# Fitting a helical minibinder to FliS

A binder for this site on FliS, a flagellar biosynthesis protein from a Rhodobacterales bacterium, faces a problem of mixed chemistry. Aliphatic and aromatic side chains lie among charged groups and exposed loop backbone, so covering the greasy surface also takes water away from polar atoms. All structures and binding outcomes here are computed, not measured.

The target sequence is MNISLARQHYTMTKENSVSNADQNAFAIKLAMEQLIKAMNGLMSDVPIEDKEQHFEIALTRIYLLQKCLDFKAGGELAKNLFRVYEHVRQEIIKSSTGAADAKNLENAIAYITLIYDGWSEITEKA

The 76-residue starting binder is QEFYSAKEVGELLFKSALELFKRKLKEAEENGDSSETIRKYKRAVEKTEEALENGEVGSPSAPSALAFALAIVLDV

Predicted starting complex, target first:
Amino acid sequence: MNISLARQHYTMTKENSVSNADQNAFAIKLAMEQLIKAMNGLMSDVPIEDKEQHFEIALTRIYLLQKCLDFKAGGELAKNLFRVYEHVRQEIIKSSTGAADAKNLENAIAYITLIYDGWSEITEKA
Amino acid sequence: QEFYSAKEVGELLFKSALELFKRKLKEAEENGDSSETIRKYKRAVEKTEEALENGEVGSPSAPSALAFALAIVLDV
Repeated sequence: MNISLARQHYTMTKENSVSNADQNAFAIKLAMEQLIKAMNGLMSDVPIEDKEQHFEIALTRIYLLQKCLDFKAGGELAKNLFRVYEHVRQEIIKSSTGAADAKNLENAIAYITLIYDGWSEITEKA
Repeated sequence: QEFYSAKEVGELLFKSALELFKRKLKEAEENGDSSETIRKYKRAVEKTEEALENGEVGSPSAPSALAFALAIVLDV
């Protein structure tokens, strides 16, 4: 009983203790999912006063994605990702004032979806 | 007021991913990293070059190369 209970406790502790790298990978995947969902909400046909939460979620998530970039390690790829993310951020802001072109917002969703599909392969295989 | 198309964004990301993989391969060779590590980066270079040549960037058929590059860039 004592050895079996100790192994069970160790296994439960190990399974509940996720590394910082694994936690960061999941957090980034979730941020992309929440961003895409919020942006689709911005595309929806509901009144603009019903979109306030979508704007707040989209802005905070795109900011998080920009802050997670490692420019030293990633070089030009990190710069290009930042440029794509900054364009998306500007379209979200335009959407909050009614200035966004629907085509531009659709393209912005497509850019995030492309990156999300790549990222999902990493997290699904872990 | 057009930015890039989704295909053009894919090309941009894959071209810079290729540059990253070539740098990582050179570093791995210079540092004397394991054969397994060097093989991993060589395969990444090859797959990324193939995707760019075939115009398949941003497609589901090339997700492994982009995923690997993203893991490096996103510090995970």

The binder's N-terminal loop lies against target Y111, its helix 1 runs past target V84, N80 and L77, and its helix 3 and tail cover the region around target W119. Each mutant is built on the template, meaning the best design so far. Mutations always refer to the binder.

## The terminal loops and neighbouring helices

In Y4S+L74Q, the original tyrosine makes a backbone hydrogen bond to target Y111, and the leucine rests on target I28 and W119. Predicted recognition of the target improves over the starting design, and both mutations enter the template. Q74 keeps the leucine's partners, adds target L69, and hydrogen-bonds to target Y85 and the L65 backbone. S4 contributes little contact, but binder S5 takes over the bond to Y111. Either mutation could account for the gain.

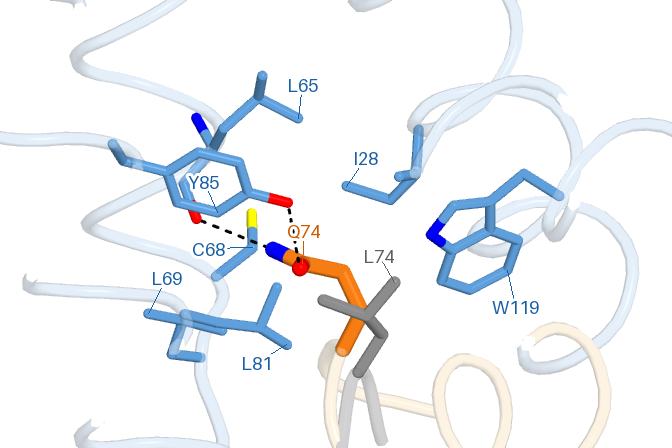
L74Q among target I28, L65, L69, Y85 and W119, with the old side chain gray, the new one orange and target residues blue. Here and below, any dashes link polar atoms that lie close in one sampled model; the discussion ignores those that don't recur across predictions.

F3V+R23F changes a ring lying across target R83, V84, H87 and Y111, and an arginine bonded to the backbone of target A73. The modelled bond with the target is far weaker than in the template. V3 only grazes Y111, and F23 finds no lasting partner. Both losses plausibly matter, though their shares cannot be separated.

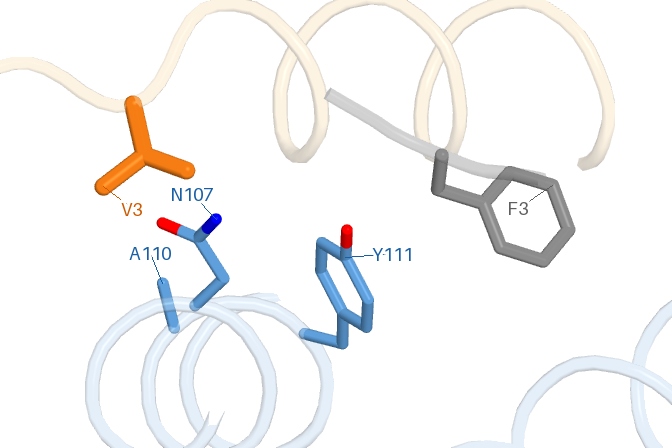
F3V near target N107, A110 and Y111, with the old binder laid onto the new pose.

A71M lengthens a helix 3 alanine that touches target I122. Relative to the template, the predicted interaction is neither stronger nor weaker, so alanine stays. Methionine reaches target A21 and W119 as well as I122, but the added contact brings no evident benefit.

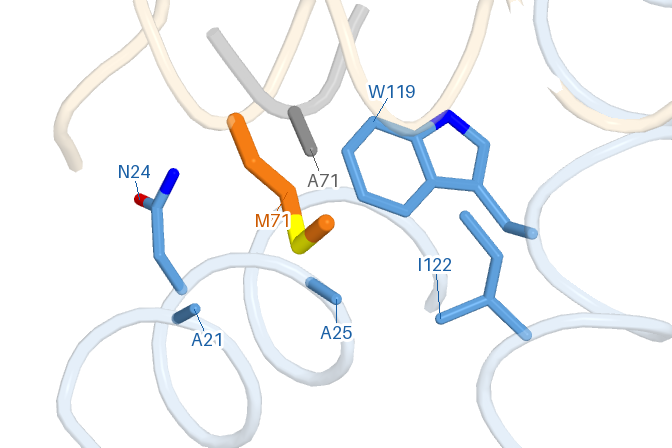
A71M beside target A21, W119 and I122.

In V9L+L66D, the valine sits among target V84, Y111 and L114, while the leucine just brushes L114. Computed recognition is far poorer than in the template. No reliable pose emerges, so there are no new contacts to interpret. Leucine may crowd the valine's niche, or aspartate may be costly beside a nonpolar surface.

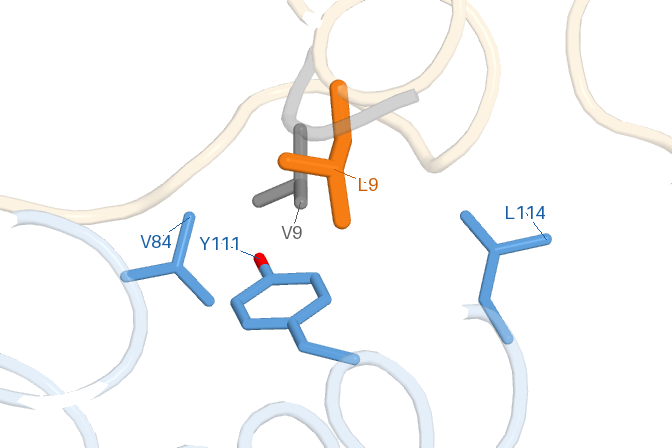
V9L with target V84, Y111 and L114.

V57M+Q74V alters a loop valine at the edge of target L114 and the glutamine that bonds to target L65 and Y85. The bond with the target is predicted to be about as strong as in the template, which is kept. M57 remains peripheral, and V74 retains only target W119, while binder P63 picks up target E121. The glutamine's hydrogen bonds therefore look dispensable, unless other changes compensate.

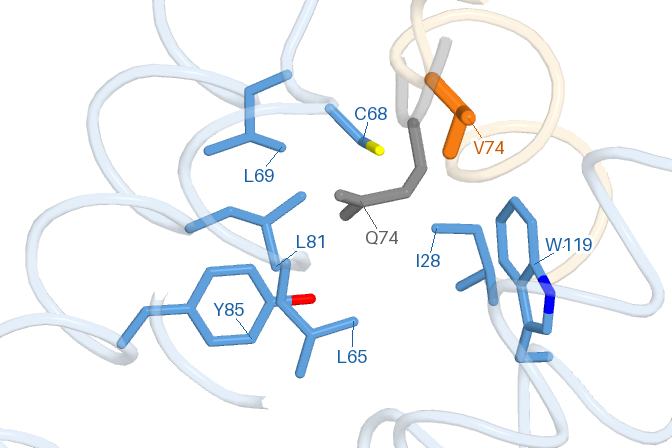
Q74V among target I28, L65, L69, Y85 and W119.

## The face of helix 1

L12V shortens a side chain that leans on target N80. The modelled interaction is essentially unchanged, and the template keeps leucine. Valine still reaches N80, which probably explains the tolerance.

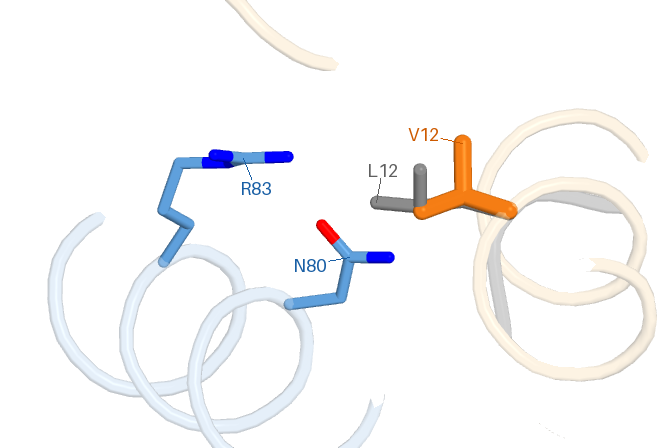
L12V beside target N80 and R83.

E2R+L13F replaces a glutamate that skims target H87 and a leucine set against target L77, N80, L81 and I115. Predicted recognition is far poorer than in the template. R2 has no stable contact, whereas F13 keeps the leucine's partners and adds target V84 and L114. More contact need not mean a better fit: the ring may be too bulky, or the arginine may be repelled by target R83.

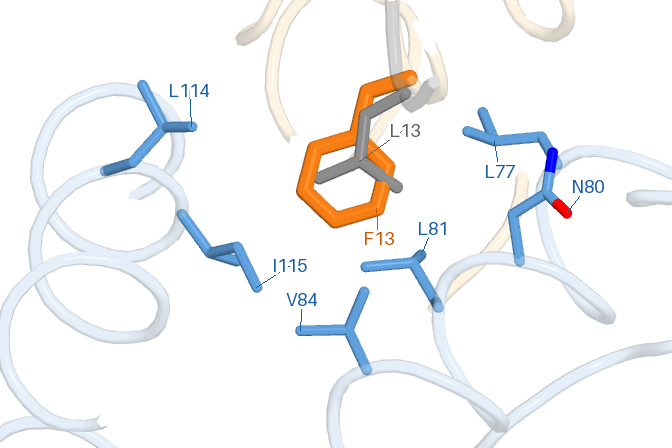
L13F among target L77, N80, L81, V84, L114 and I115.

## Helix 3 and the adjoining tail

In S5Y+V73W, the serine supplies a backbone hydrogen bond to target Y111. The valine pairs its backbone with that of target D70 and lies against target G74 and L77. The computed bond with the target is far weaker than in the template. The binder shifts, W73 meets target A21 instead, Y5 scarcely reaches Y111, and binder F3 leaves target R83, V84 and H87. One or both large rings apparently cannot fit the original arrangement.

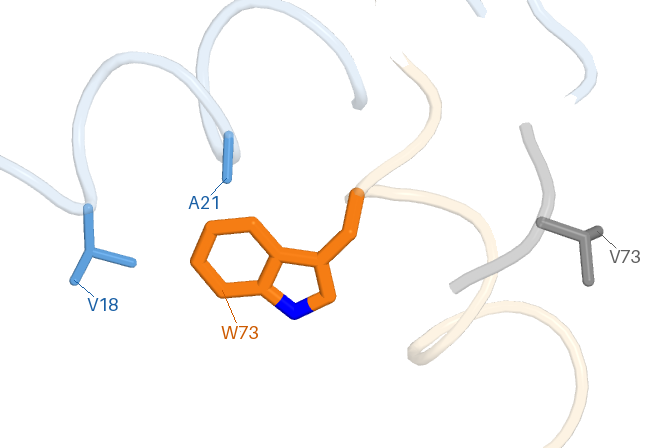
V73W near target V18 and A21, with the old binder laid onto the new pose.

V73I+D75R changes that same valine and a tail aspartate in light contact with target N24 and C68. The predicted interaction is neither stronger nor weaker, and neither mutation is retained. I73 preserves the valine's contacts and adds target A78, while R75 has no settled partner and binder L70 loses target L81. Isoleucine probably fits because it shares valine's branched shape.

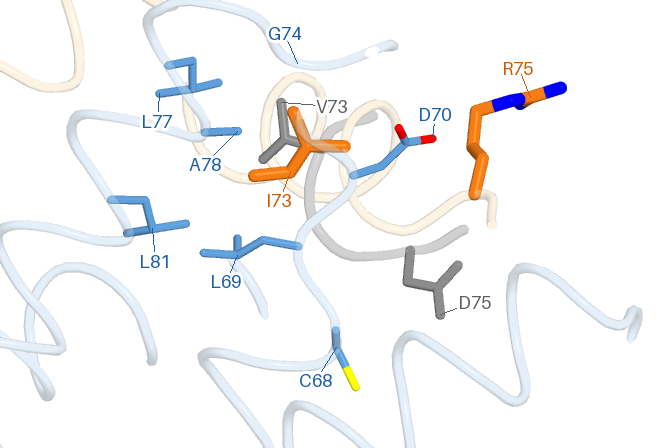
V73I+D75R with target C68, D70, G74, L77 and A78.

L70I moves the branch point of a side chain lodged against target L81, I115, G118 and W119. Modelled recognition improves, and this mutant becomes the template. I70 gives up G118 but keeps the rest. Binder A67 and A71 now meet target W119, while binder Q74 leaves that ring and gains a backbone hydrogen bond to target N24. Binder L13 loses target L77, and binder S64 its bond to target E121. Better seating of helix 3 on W119 seems to outweigh those losses.

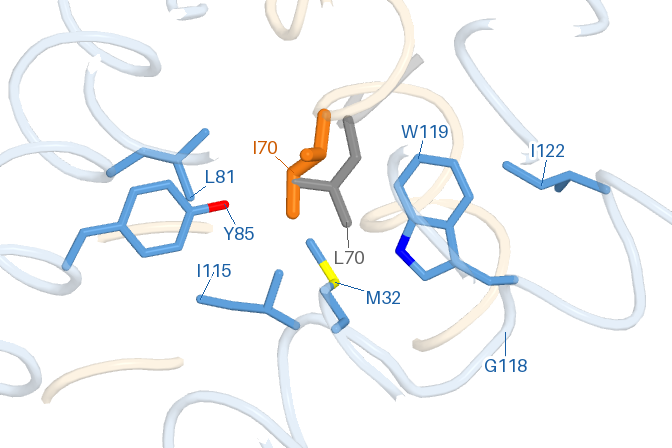
L70I among target L81, I115, G118 and W119.

L66N puts an amide in place of a leucine that now rests on target L114. The bond with the target is predicted to be weaker than in the template. The pose moves, leaving N66 just within reach of target I122. Some new contacts form, but binder V9 loses L114 and binder A67 loses target G118 and W119. The leucine's nonpolar contact likely helps position both helices.

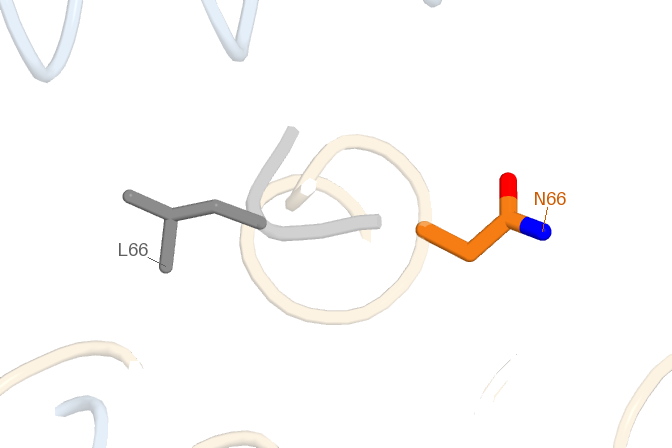
L66N, with the old binder laid onto the new pose and no target residue close enough to draw.

## The rim of the interface

E2Q removes the charge from a glutamate that, in this template, forms a salt bridge with target R83. The computed interaction stays about the same, so glutamate remains. Q2 only brushes target H87 and K94. The bridge is probably worth little, as is common where water competes for charges.

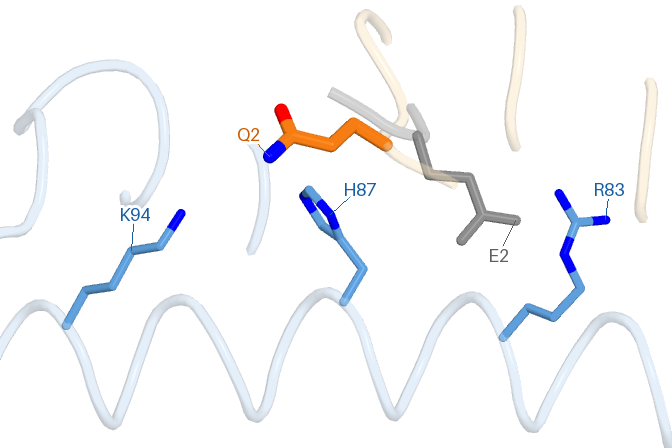
E2Q near target R83, H87 and K94.

S4G+L20W changes two marginal contacts, the serine's with target N107 and Y111 and the leucine's with target A73 and L77. Predicted recognition is far poorer than in the template. G4 makes a backbone hydrogen bond to Y111, and W20 bonds to the A73 backbone and touches target G74. However, the binder shifts, and its S5 and A6 lose their hold on Y111. Tryptophan's bulk or glycine's flexibility could be responsible.

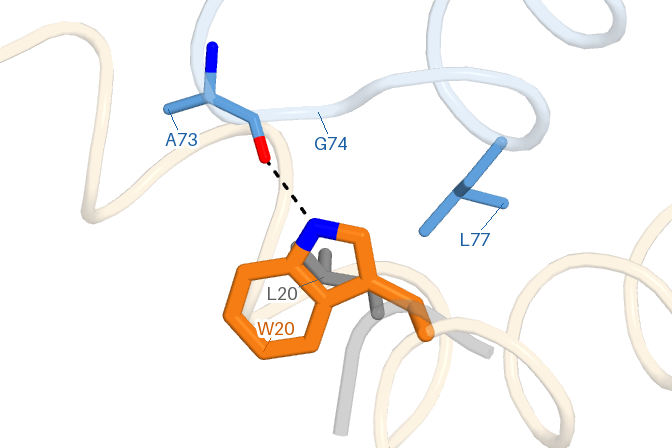
L20W beside target A73, G74 and L77.

L20K+A71K replaces the same leucine and the alanine lying against target W119. The modelled bond with the target is far weaker than in the template. K20 bonds to the backbone of target A73, but binder R23 loses its own bond there. K71 lies on target I122 instead of W119, and binder A67 also leaves the ring. A charge near this hydrophobic patch may be costly, although neither lysine is tested alone.

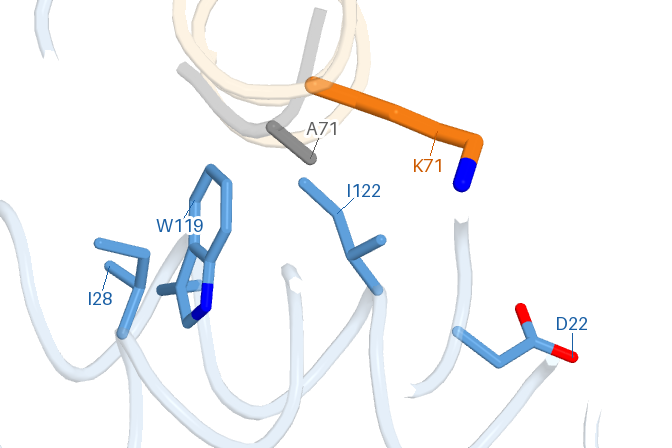
A71K with target D22, I28, W119 and I122.

E19V replaces a glutamate that only just reaches target E76. The predicted interaction is neither stronger nor weaker, and the template stands. V19 makes no persistent contact, suggesting that the two acids repel each other too little to matter.

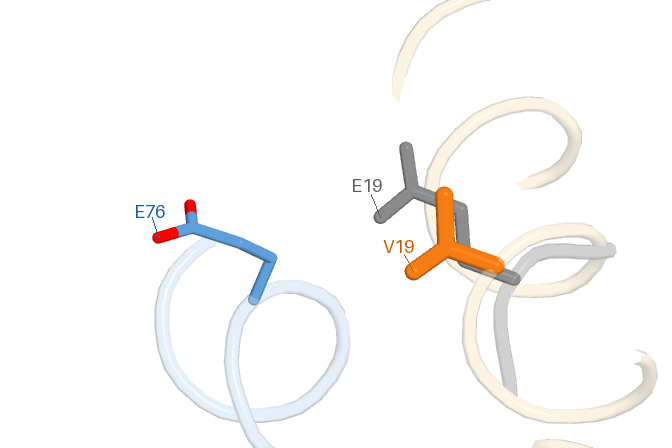
E19V near target E76.

## Around target W119 and L77

A71M now enters a template carrying I70, where the alanine touches target W119. Computed recognition improves over the template, and the mutation is carried forward. Methionine spans target A25, W119 and I122. The same mutation was neutral earlier, and the two backgrounds differ only by L70I. That change presumably seats the helix so that the long, flexible side chain fits usefully.

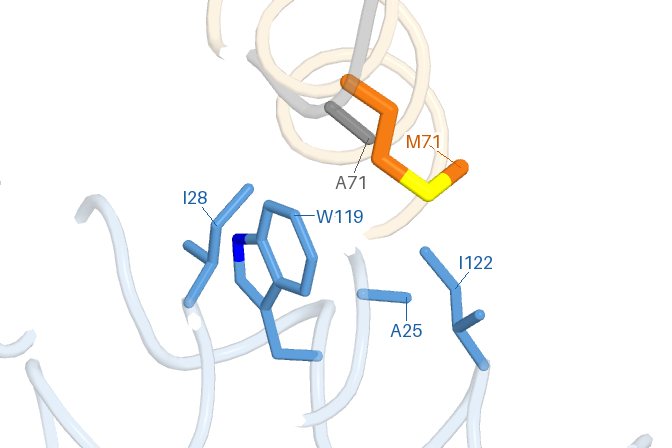
A71M among target A25, I28, W119 and I122.

L20F places a ring where leucine lightly touches target A73 and L77. The bond with the target is expected to be weaker than in the template. F20 settles against target G74 and L77, but binder V9 loses target L114, and binder Q74 trades contacts with target N24 and L65 for others with C68 and W119. Bulk at this edge may disturb the fit farther away.

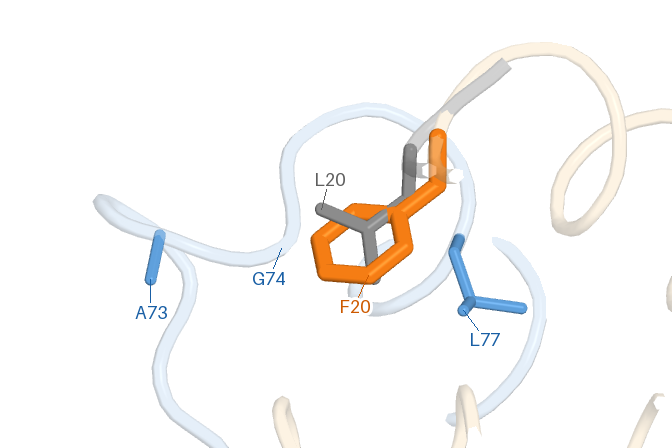
L20F beside target A73, G74 and L77.

V73I, on its own, enlarges the valine that meets target D70, G74 and L77. The modelled interaction is about equal to the template's, so valine stays. Isoleucine keeps the backbone bond and adds target L69 and A78. There appears to be room for another carbon, but no reward for it.

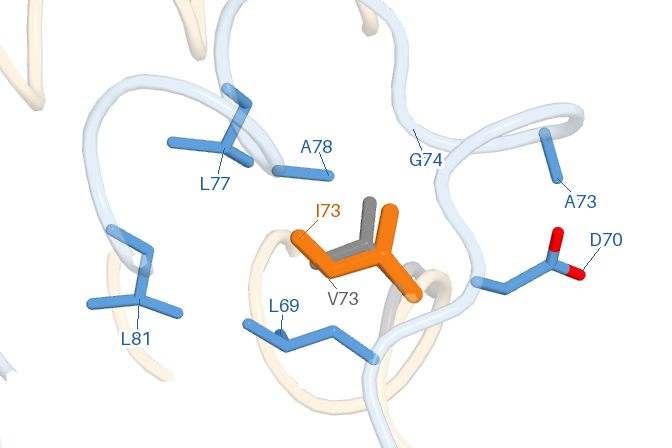
V73I with target L69, D70, G74, L77 and A78.

S64I replaces a helix 3 serine in glancing contact with target G118. Predicted recognition is poorer than in the template. I64 presses against target E121 and I122, while binder V76 loses target A27 and L64. The local gain may come at the expense of the tail's fit.

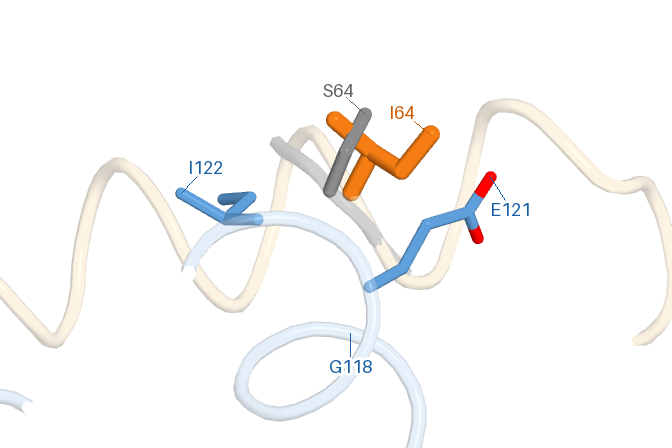
S64I beside target G118, E121 and I122.

## The whole interface

The best design carries Y4S+L70I+A71M+L74Q. It is predicted to bind far better than the start, with a confidently modelled interface.

Its sequence is QEFSSAKEVGELLFKSALELFKRKLKEAEENGDSSETIRKYKRAVEKTEEALENGEVGSPSAPSALAFAIMIVQDV

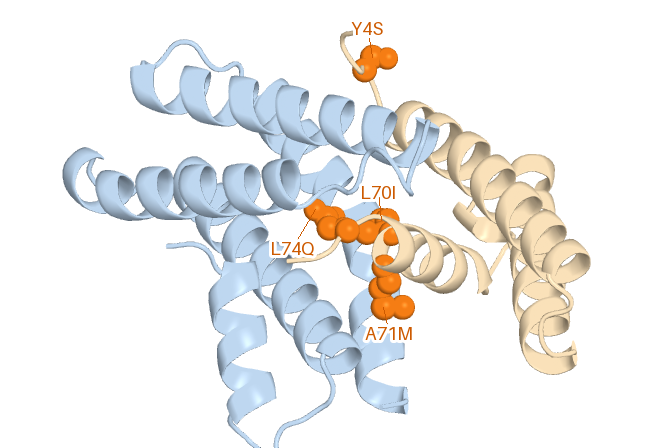
The final complex, with the target pale blue, the binder pale orange and side chains that differ from the start as orange spheres.

The predictions favor closely fitted nonpolar side chains around target Y111 and W119. Near Y111, that means keeping the binder's aromatic F3 and compact V9, supported by aliphatic L13 and L66, although only position 66 is tested alone. At W119, they favor branched I70 together with flexible M71, beside the small A67. Binder position 73 accepts valine or isoleucine, and V76 tucks against target A27, I28 and L64.

Hydrogen bonds border this packing, from binder S5 to target Y111, S16 to target N80, R23 to target A73, and Q74 to target L65 and Y85, though the glutamine appears replaceable. Binder positions 2, 12 and 19 tolerate glutamine, valine and valine, respectively.

The predictions disfavor extra bulk at binder positions 20 and 64 and polar residues at 66. With less certainty, because the evidence comes from paired mutations, they also disfavor aromatic rings at 13 and 73 and a charge at 71. Throughout, they favor a side chain that suits the seating of the whole binder over one that merely touches more of the target.